The nanobody covered a patch of bacterial NADH-quinone oxidoreductase subunit E where a helix end runs into a loop, flanked by the N-terminal helix and a second, partly acidic loop.

Target: MSDNALYIDEMMDQYPAKPESLIVILQEIQNKYGFISGDAMRLASEHVHVPLTQAYAVATFYQSFRLDPVGEHEIKVCLGTACHLKGGQRLVEDLERRLHVESGGTTEDMRFTLNTVNCVGACALAPVVSVDNQYHPNATAKKMEKVLKSLTDPSLEEMEGTGNA

Starting nanobody: QVQLVESGGGLVQAGGSLRLSCAASGITSGLNSMAWYRQDPGKQRALVARIINPGNIIYDDSVKGRFTISRDNAKNTVHLQMNSLKPEDTAVYYCNAVNAYKLVDYWGQGTQVTVSS

Predicted starting complex, target first:
Amino acid sequence: MSDNALYIDEMMDQYPAKPESLIVILQEIQNKYGFISGDAMRLASEHVHVPLTQAYAVATFYQSFRLDPVGEHEIKVCLGTACHLKGGQRLVEDLERRLHVESGGTTEDMRFTLNTVNCVGACALAPVVSVDNQYHPNATAKKMEKVLKSLTDPSLEEMEGTGNA
Amino acid sequence: QVQLVESGGGLVQAGGSLRLSCAASGITSGLNSMAWYRQDPGKQRALVARIINPGNIIYDDSVKGRFTISRDNAKNTVHLQMNSLKPEDTAVYYCNAVNAYKLVDYWGQGTQVTVSS
């Protein structure tokens, strides 16, 4: 039996059930889980006896907290001036369709998070996509398709790709 | 269901090196972090190292500079490179993976590391 509440409850029991414990509890959650999910926020707010909306207000005040899921791989499409002019927005739209997410979102299988970023300079490399902080210059939809397939489980990807002509 | 299989443990002389590997299989999507824990006789499992999406790494102070955690995304594996091993590093090492939406931990069966003086 997977008991998510039991594990997180044990961690929280190490801290006083008071509002002052909220920040350290959110830090512990993020250090283990990578971001603070809605369920984790609810459990934390209940433990420290603050309304959920107040817990979110505190968490959003501190820029170090992640409230959005972050997938196994983070894709960042540059929409700076040069990259935008060379089709960065179209590349975002293609990735949104391919991944079935909107920019800022994470795929349902938690493999990919798609974001946009601004950059300054680097016109000769546009459009640029970053995957896990590795830059892919002169990115195209086909180039990115190959990159995404290489990041999927190789055994599953190989079986699914076997029939393609 | 996620299955974790550790390998690479064994006997090594003090000052030597080992590389632990952990392969994740099954429904591996959604794993937000992977980690190595150790368990000493009569004690609870203790974190050794954790790698957290999109790339943050946490080490226990006792292993900083000697151990390196890394993740091979293409093979769904996490590794622990253990250098400058000491007899105090003798323990059973467990692979851990975490799904942050489900708030669920997965554990391997453990691999023995023994460091002789």

Numbering is sequential along each chain, not an antibody scheme. Initially, CDR3 lay against target N4, K32, Y33 and F35, CDR2 against target N31 and V70 to E72, and CDR1 reached target K32 and D109. All structures and shifts in binding were computed, and none was checked by experiment. Each step modified the reference, meaning the best design so far.

## Step 1: CDR3 leucine

L103A underperformed in silico. The leucine had rested against target N4, Y33 and A40, and the variant could not be placed reliably. A lone methyl group probably left too much of that surface uncovered.

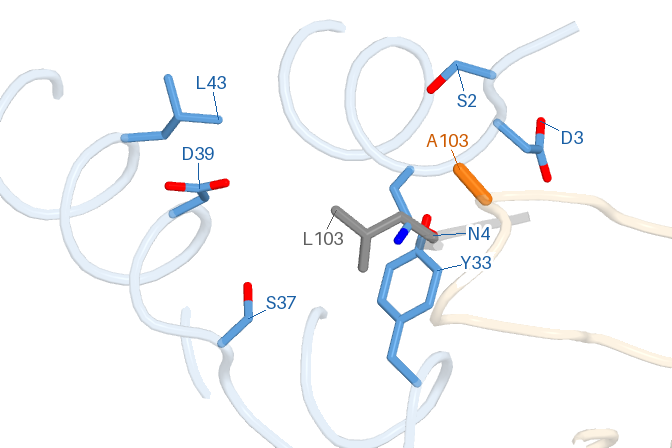
L103A near target N4, Y33 and D39, with the old side chain gray, the new one orange and target residues blue. Throughout, dashed lines are the polar contacts of just the one model drawn; the text counts only contacts that most of the models share.

## Step 2: CDR1 serine

S29H left predicted affinity about level, so the reference stayed. Histidine kept serine's contact with target D109 and added a hydrogen bond to target R111. At the rim, such a bond may merely replace one with water.

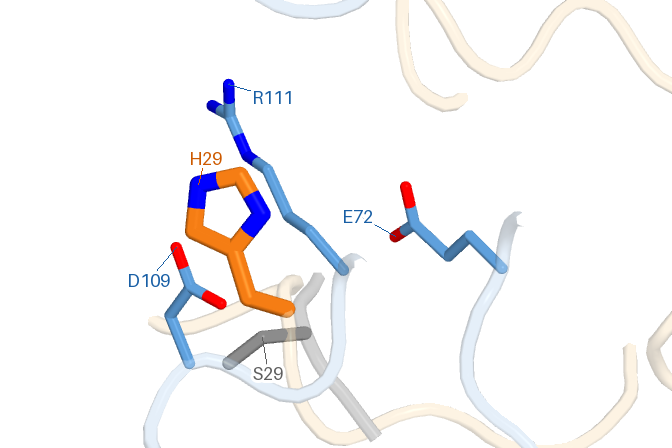
S29H with target E72, D109 and R111.

## Step 3: CDR3 lysine

K102L was predicted to be tolerated, without gain, and was not kept. A backbone hydrogen bond to target N4 gave way to a glancing contact. Binder P54 gained target H73 and E74 while binder Y101 lost target M110, apparently an even trade.

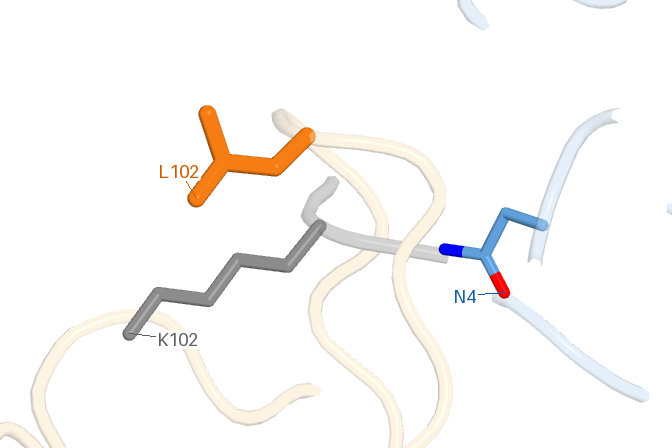
K102L beside target N4.

## Step 4: CDR2 and CDR3 together

R50Y+I58H+A100Q scored far below the reference. Binder R50 had touched target K32 despite their like charges, binder I58 had met target N31, and binder A100 had sat against target Y33 and F35. No dependable binding mode emerged, and the blame could not be divided among the changes.

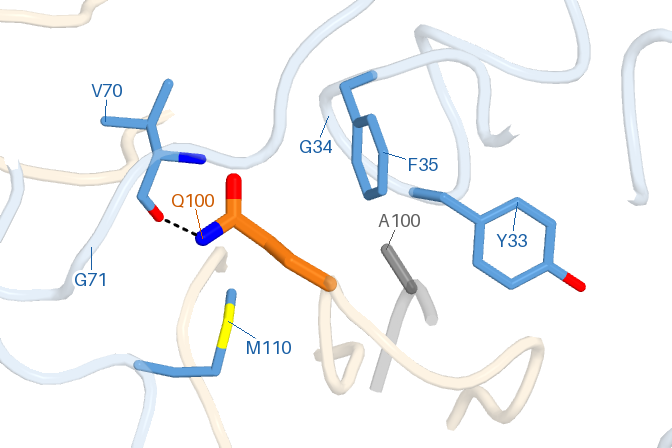
A100Q among target Y33, G34, F35 and V70.

## Step 5: CDR3 alanine

A100G came out ahead in the prediction and became the reference. Alanine had pressed against target Y33 and F35, whereas glycine only brushed them and S37. Binder N53 gained a hydrogen bond to the target V70 backbone, binder P54 reached target E74, and binder Y101 lost target M110. Removing the methyl group may have let the loop settle more comfortably.

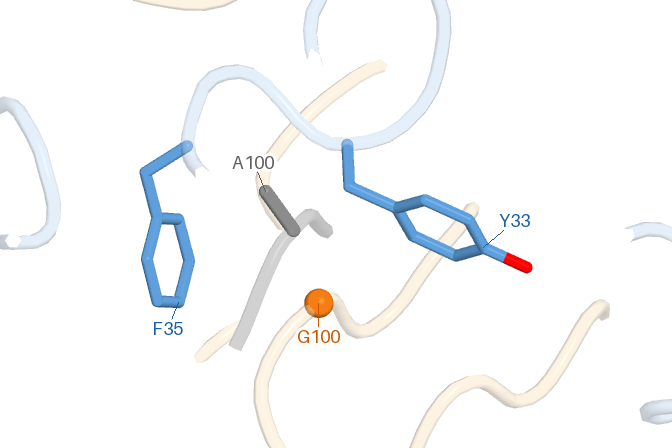
A100G beside target Y33 and F35.

## Step 6: CDR3 glycine

With G100E, predicted affinity fell sharply. Glycine's light contacts with target Y33, F35 and S37 gave way to an uncertain placement. A long, charged side chain probably had too little room beside those rings.

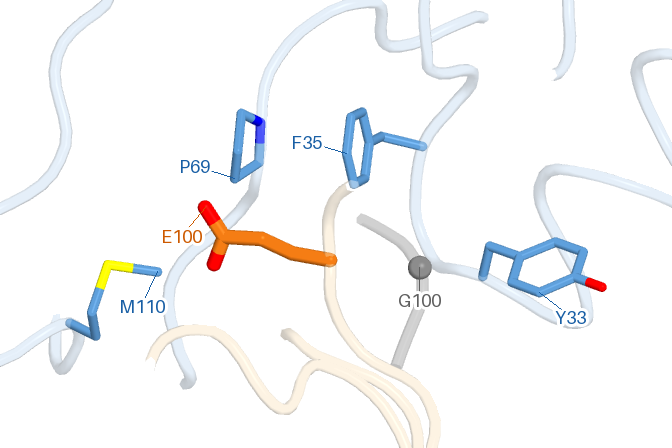
G100E with target Y33, F35 and P69.

## Step 7: CDR1 and CDR3 together

S33A+Y101E+D105Y was predicted to be severely damaging. It removed binder S33's hydrogen bond to the target K32 backbone, binder D105's salt bridge to the same lysine, and binder Y101's ring against target F35. No credible complex resulted. Losing both polar links is a plausible cause, though neither was tested alone.

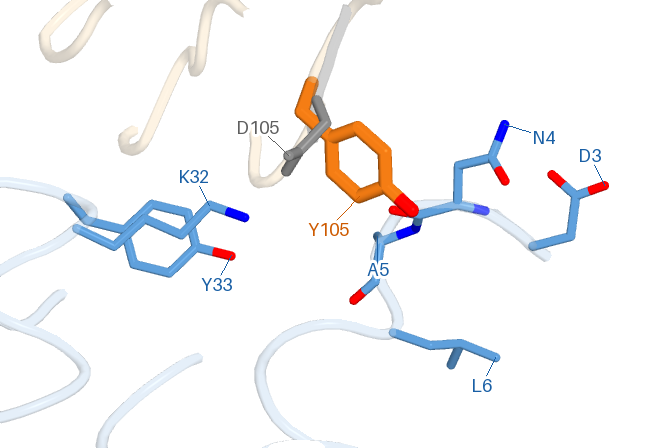
D105Y near target N4, K32 and Y33, with the variant laid onto the earlier pose.

## Step 8: CDR3 tyrosine

Y101S outperformed the reference in silico and replaced it. Tyrosine had leaned on target F35, while serine only grazed F35 and P69. Framework R71 of the binder gained a hydrogen bond to the target E72 backbone. The ring was evidently dispensable, and shedding it may have improved the fit elsewhere.

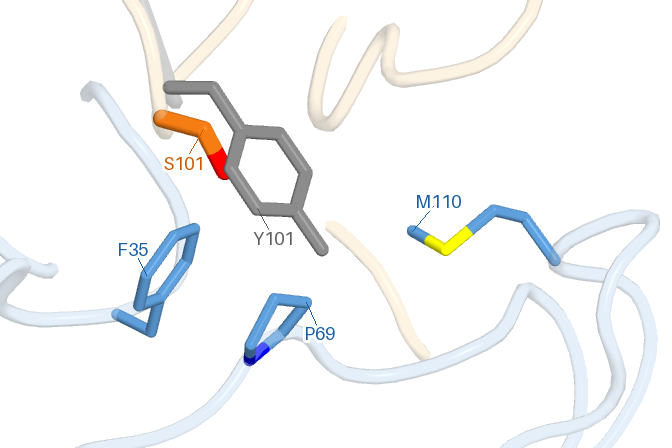
Y101S with target F35, P69 and M110.

## Step 9: CDR1 leucine

L31I scored level with the reference and was set aside. Leucine had no consistent partner, and isoleucine just skimmed target M110. Binder N32 exchanged its contact with target F35 for a hydrogen bond to the target Y33 backbone, with no evident net benefit.

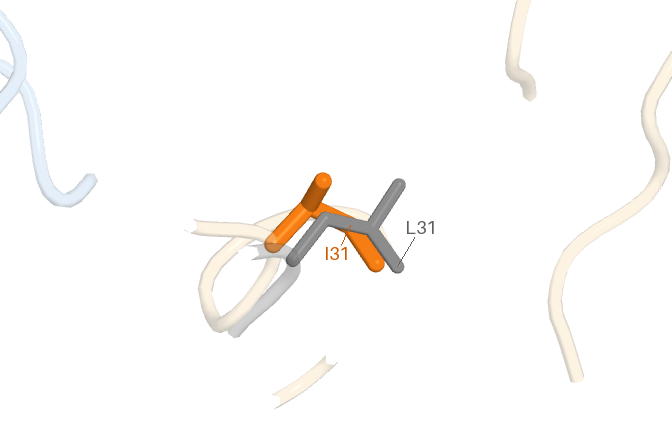
L31I, with no target residue close enough to draw.

## Step 10: CDR1 asparagine

N32V came out behind in the prediction. Asparagine had lain against target F35, but valine met target Y33 instead, and binder R71 lost its hydrogen bond to target E72. A branched, nonpolar residue may have suited this spot less well than a compact amide.

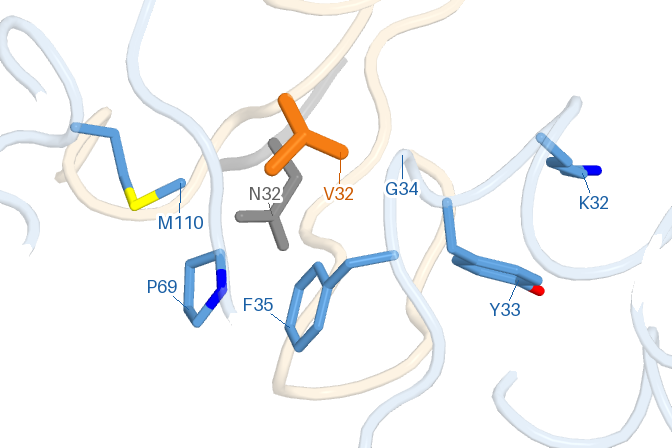
N32V among target K32, Y33 and F35.

## Step 11: All three loops

Predicted affinity rose with S29F+N56W+L103V, which became the reference. Position 29 had no stable contact before or after, and valine kept leucine's contacts with target I8, Y33, D39 and A40. Binder N56 had lacked a regular partner, whereas tryptophan spread across target Q30, G34, R66 and V70.

The binder also shifted. Its N53 moved its hydrogen bond from the target V70 backbone to that of G71, its P54 met target D132, its G55 backbone bonded to target N133, and its I52 left target N31. The broad indole ring is a tempting explanation for the gain, but no variant isolated it.

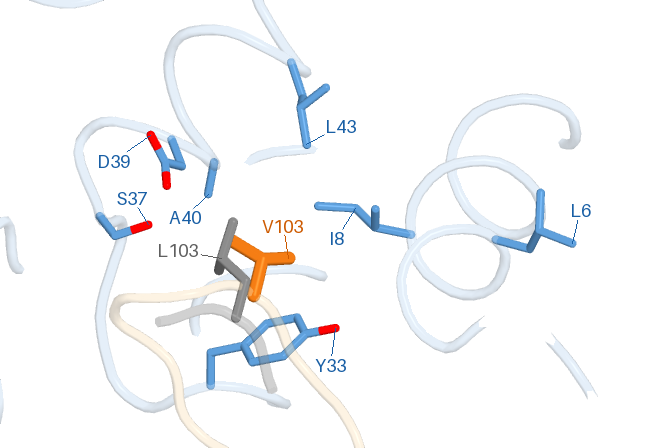
L103V among target I8, Y33, D39 and A40.

## Step 12: Position 100 again

G100V underperformed badly in silico. The glycine backbone had by now formed a hydrogen bond to target S37, which valine traded for contact with target F35. Uncharged bulk fared poorly too, suggesting a constraint of space or backbone shape.

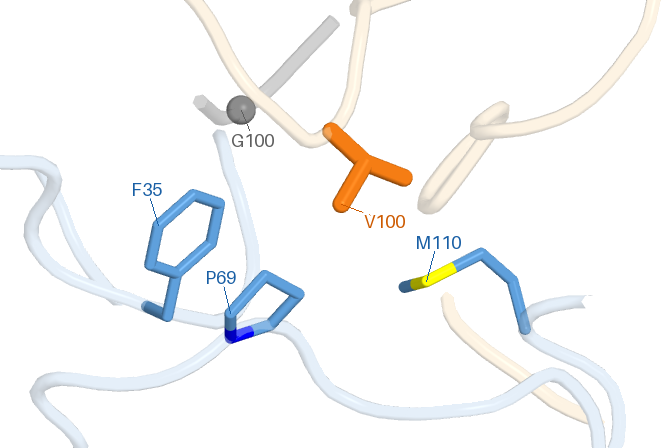
G100V near target F35, P69 and M110, with the old binder laid onto the new pose.

## Step 13: Base of CDR3

N96G scored far below the reference. Asparagine had only skirted target K32, so direct contact hardly explained why the variant had no reliable placement. Glycine may have loosened the base of the loop.

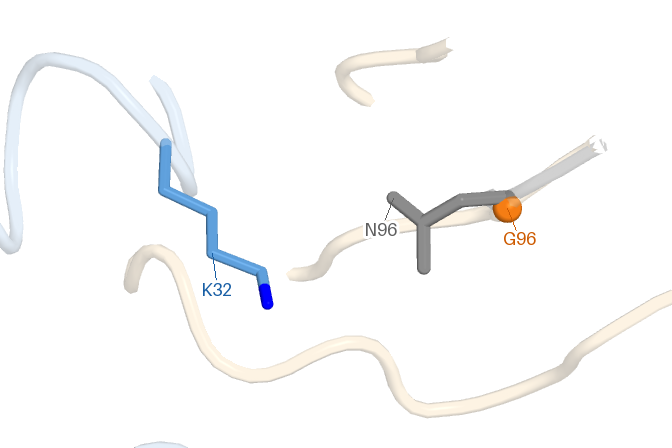
N96G near target K32, with the variant laid onto the earlier pose.

## Step 14: Tyrosine at position 32

N32Y sent predicted affinity steeply down. Asparagine had nestled against target F35, and with tyrosine no convincing complex was found. The ring was probably too large for the space.

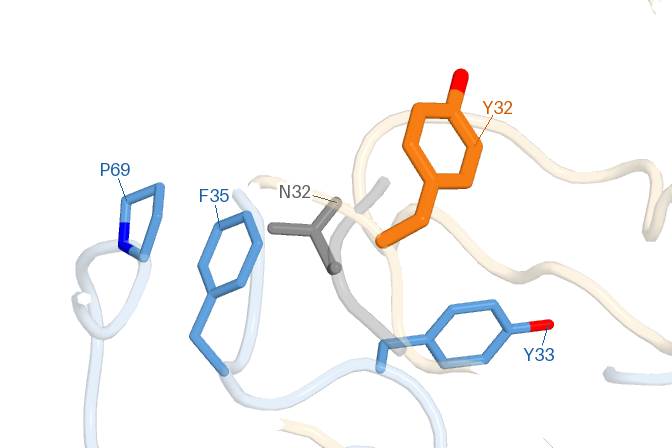
N32Y near target Y33, F35 and P69, with the variant laid onto the earlier pose.

## Step 15: Histidine at position 32

N32H likewise came out far behind in the prediction. No trustworthy arrangement replaced the asparagine's contact with target F35. Since histidine is polar and valine had also lost ground, shape seemed to matter here, beyond polarity alone.

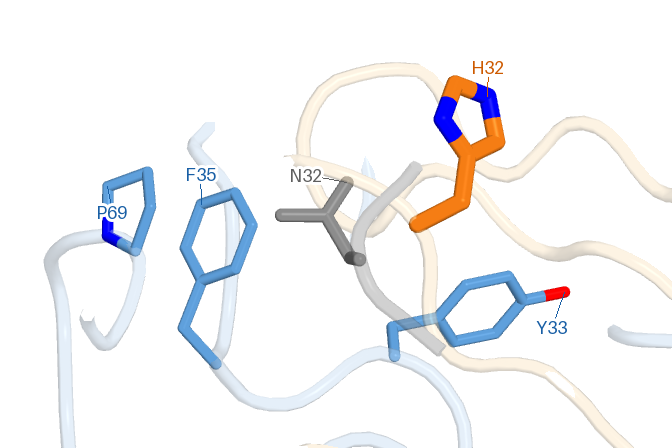
N32H near target Y33, F35 and P69, with the variant laid onto the earlier pose.

## Step 16: CDR2 proline

P54A was predicted to be strongly damaging. Proline had touched target D132, while alanine formed a backbone-to-backbone hydrogen bond with target E72. Binder W56 lost target V70, and binder D105 lost its packing against target N4. Proline's rigidity probably helped hold CDR2, and with it the whole binder, in position.

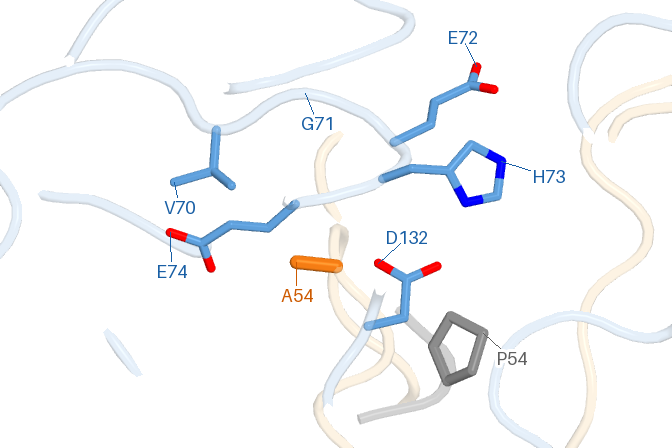
P54A with target V70, E72 and D132, with the old binder laid onto the new pose.

## What the predictions favor

The best design came from step 11 and carried S29F+N56W+A100G+Y101S+L103V. It scored far above the start in silico, with a confidently modelled interface.

Final nanobody: QVQLVESGGGLVQAGGSLRLSCAASGITFGLNSMAWYRQDPGKQRALVARIINPGWIIYDDSVKGRFTISRDNAKNTVHLQMNSLKPEDTAVYYCNAVNGSKVVDYWGQGTQVTVSS

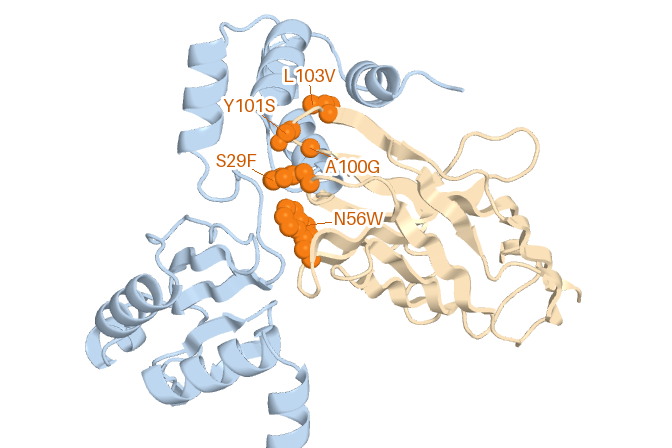
The final complex, with the target pale blue, the binder pale orange and side chains differing from the start as orange spheres.

The predictions favored a binder built around target K32 to F35. Binder S33 offered a hydroxyl to the target K32 backbone, binder D105 an acid to its side chain and a hydrogen bond to target Y33, and binder V98 nonpolar cover for both. Beside target F35 and S37, small residues did best: glycine at binder 100, serine at 101 and asparagine at 32. Binder 103 suited an aliphatic side chain larger than alanine.

In CDR2, the favored arrangement combined proline at 54, hydrogen bonds from binder N53 and G55 to target G71 and N133, and tryptophan at 56 over target Q30, G34, R66 and V70, although the tryptophan's own contribution remained unproven. Binder 29, 31 and 102 tolerated the changes tried. The predictions argued against bulk at binder 100, rings or branching at 32, and replacing P54 or N96 with smaller, more flexible residues.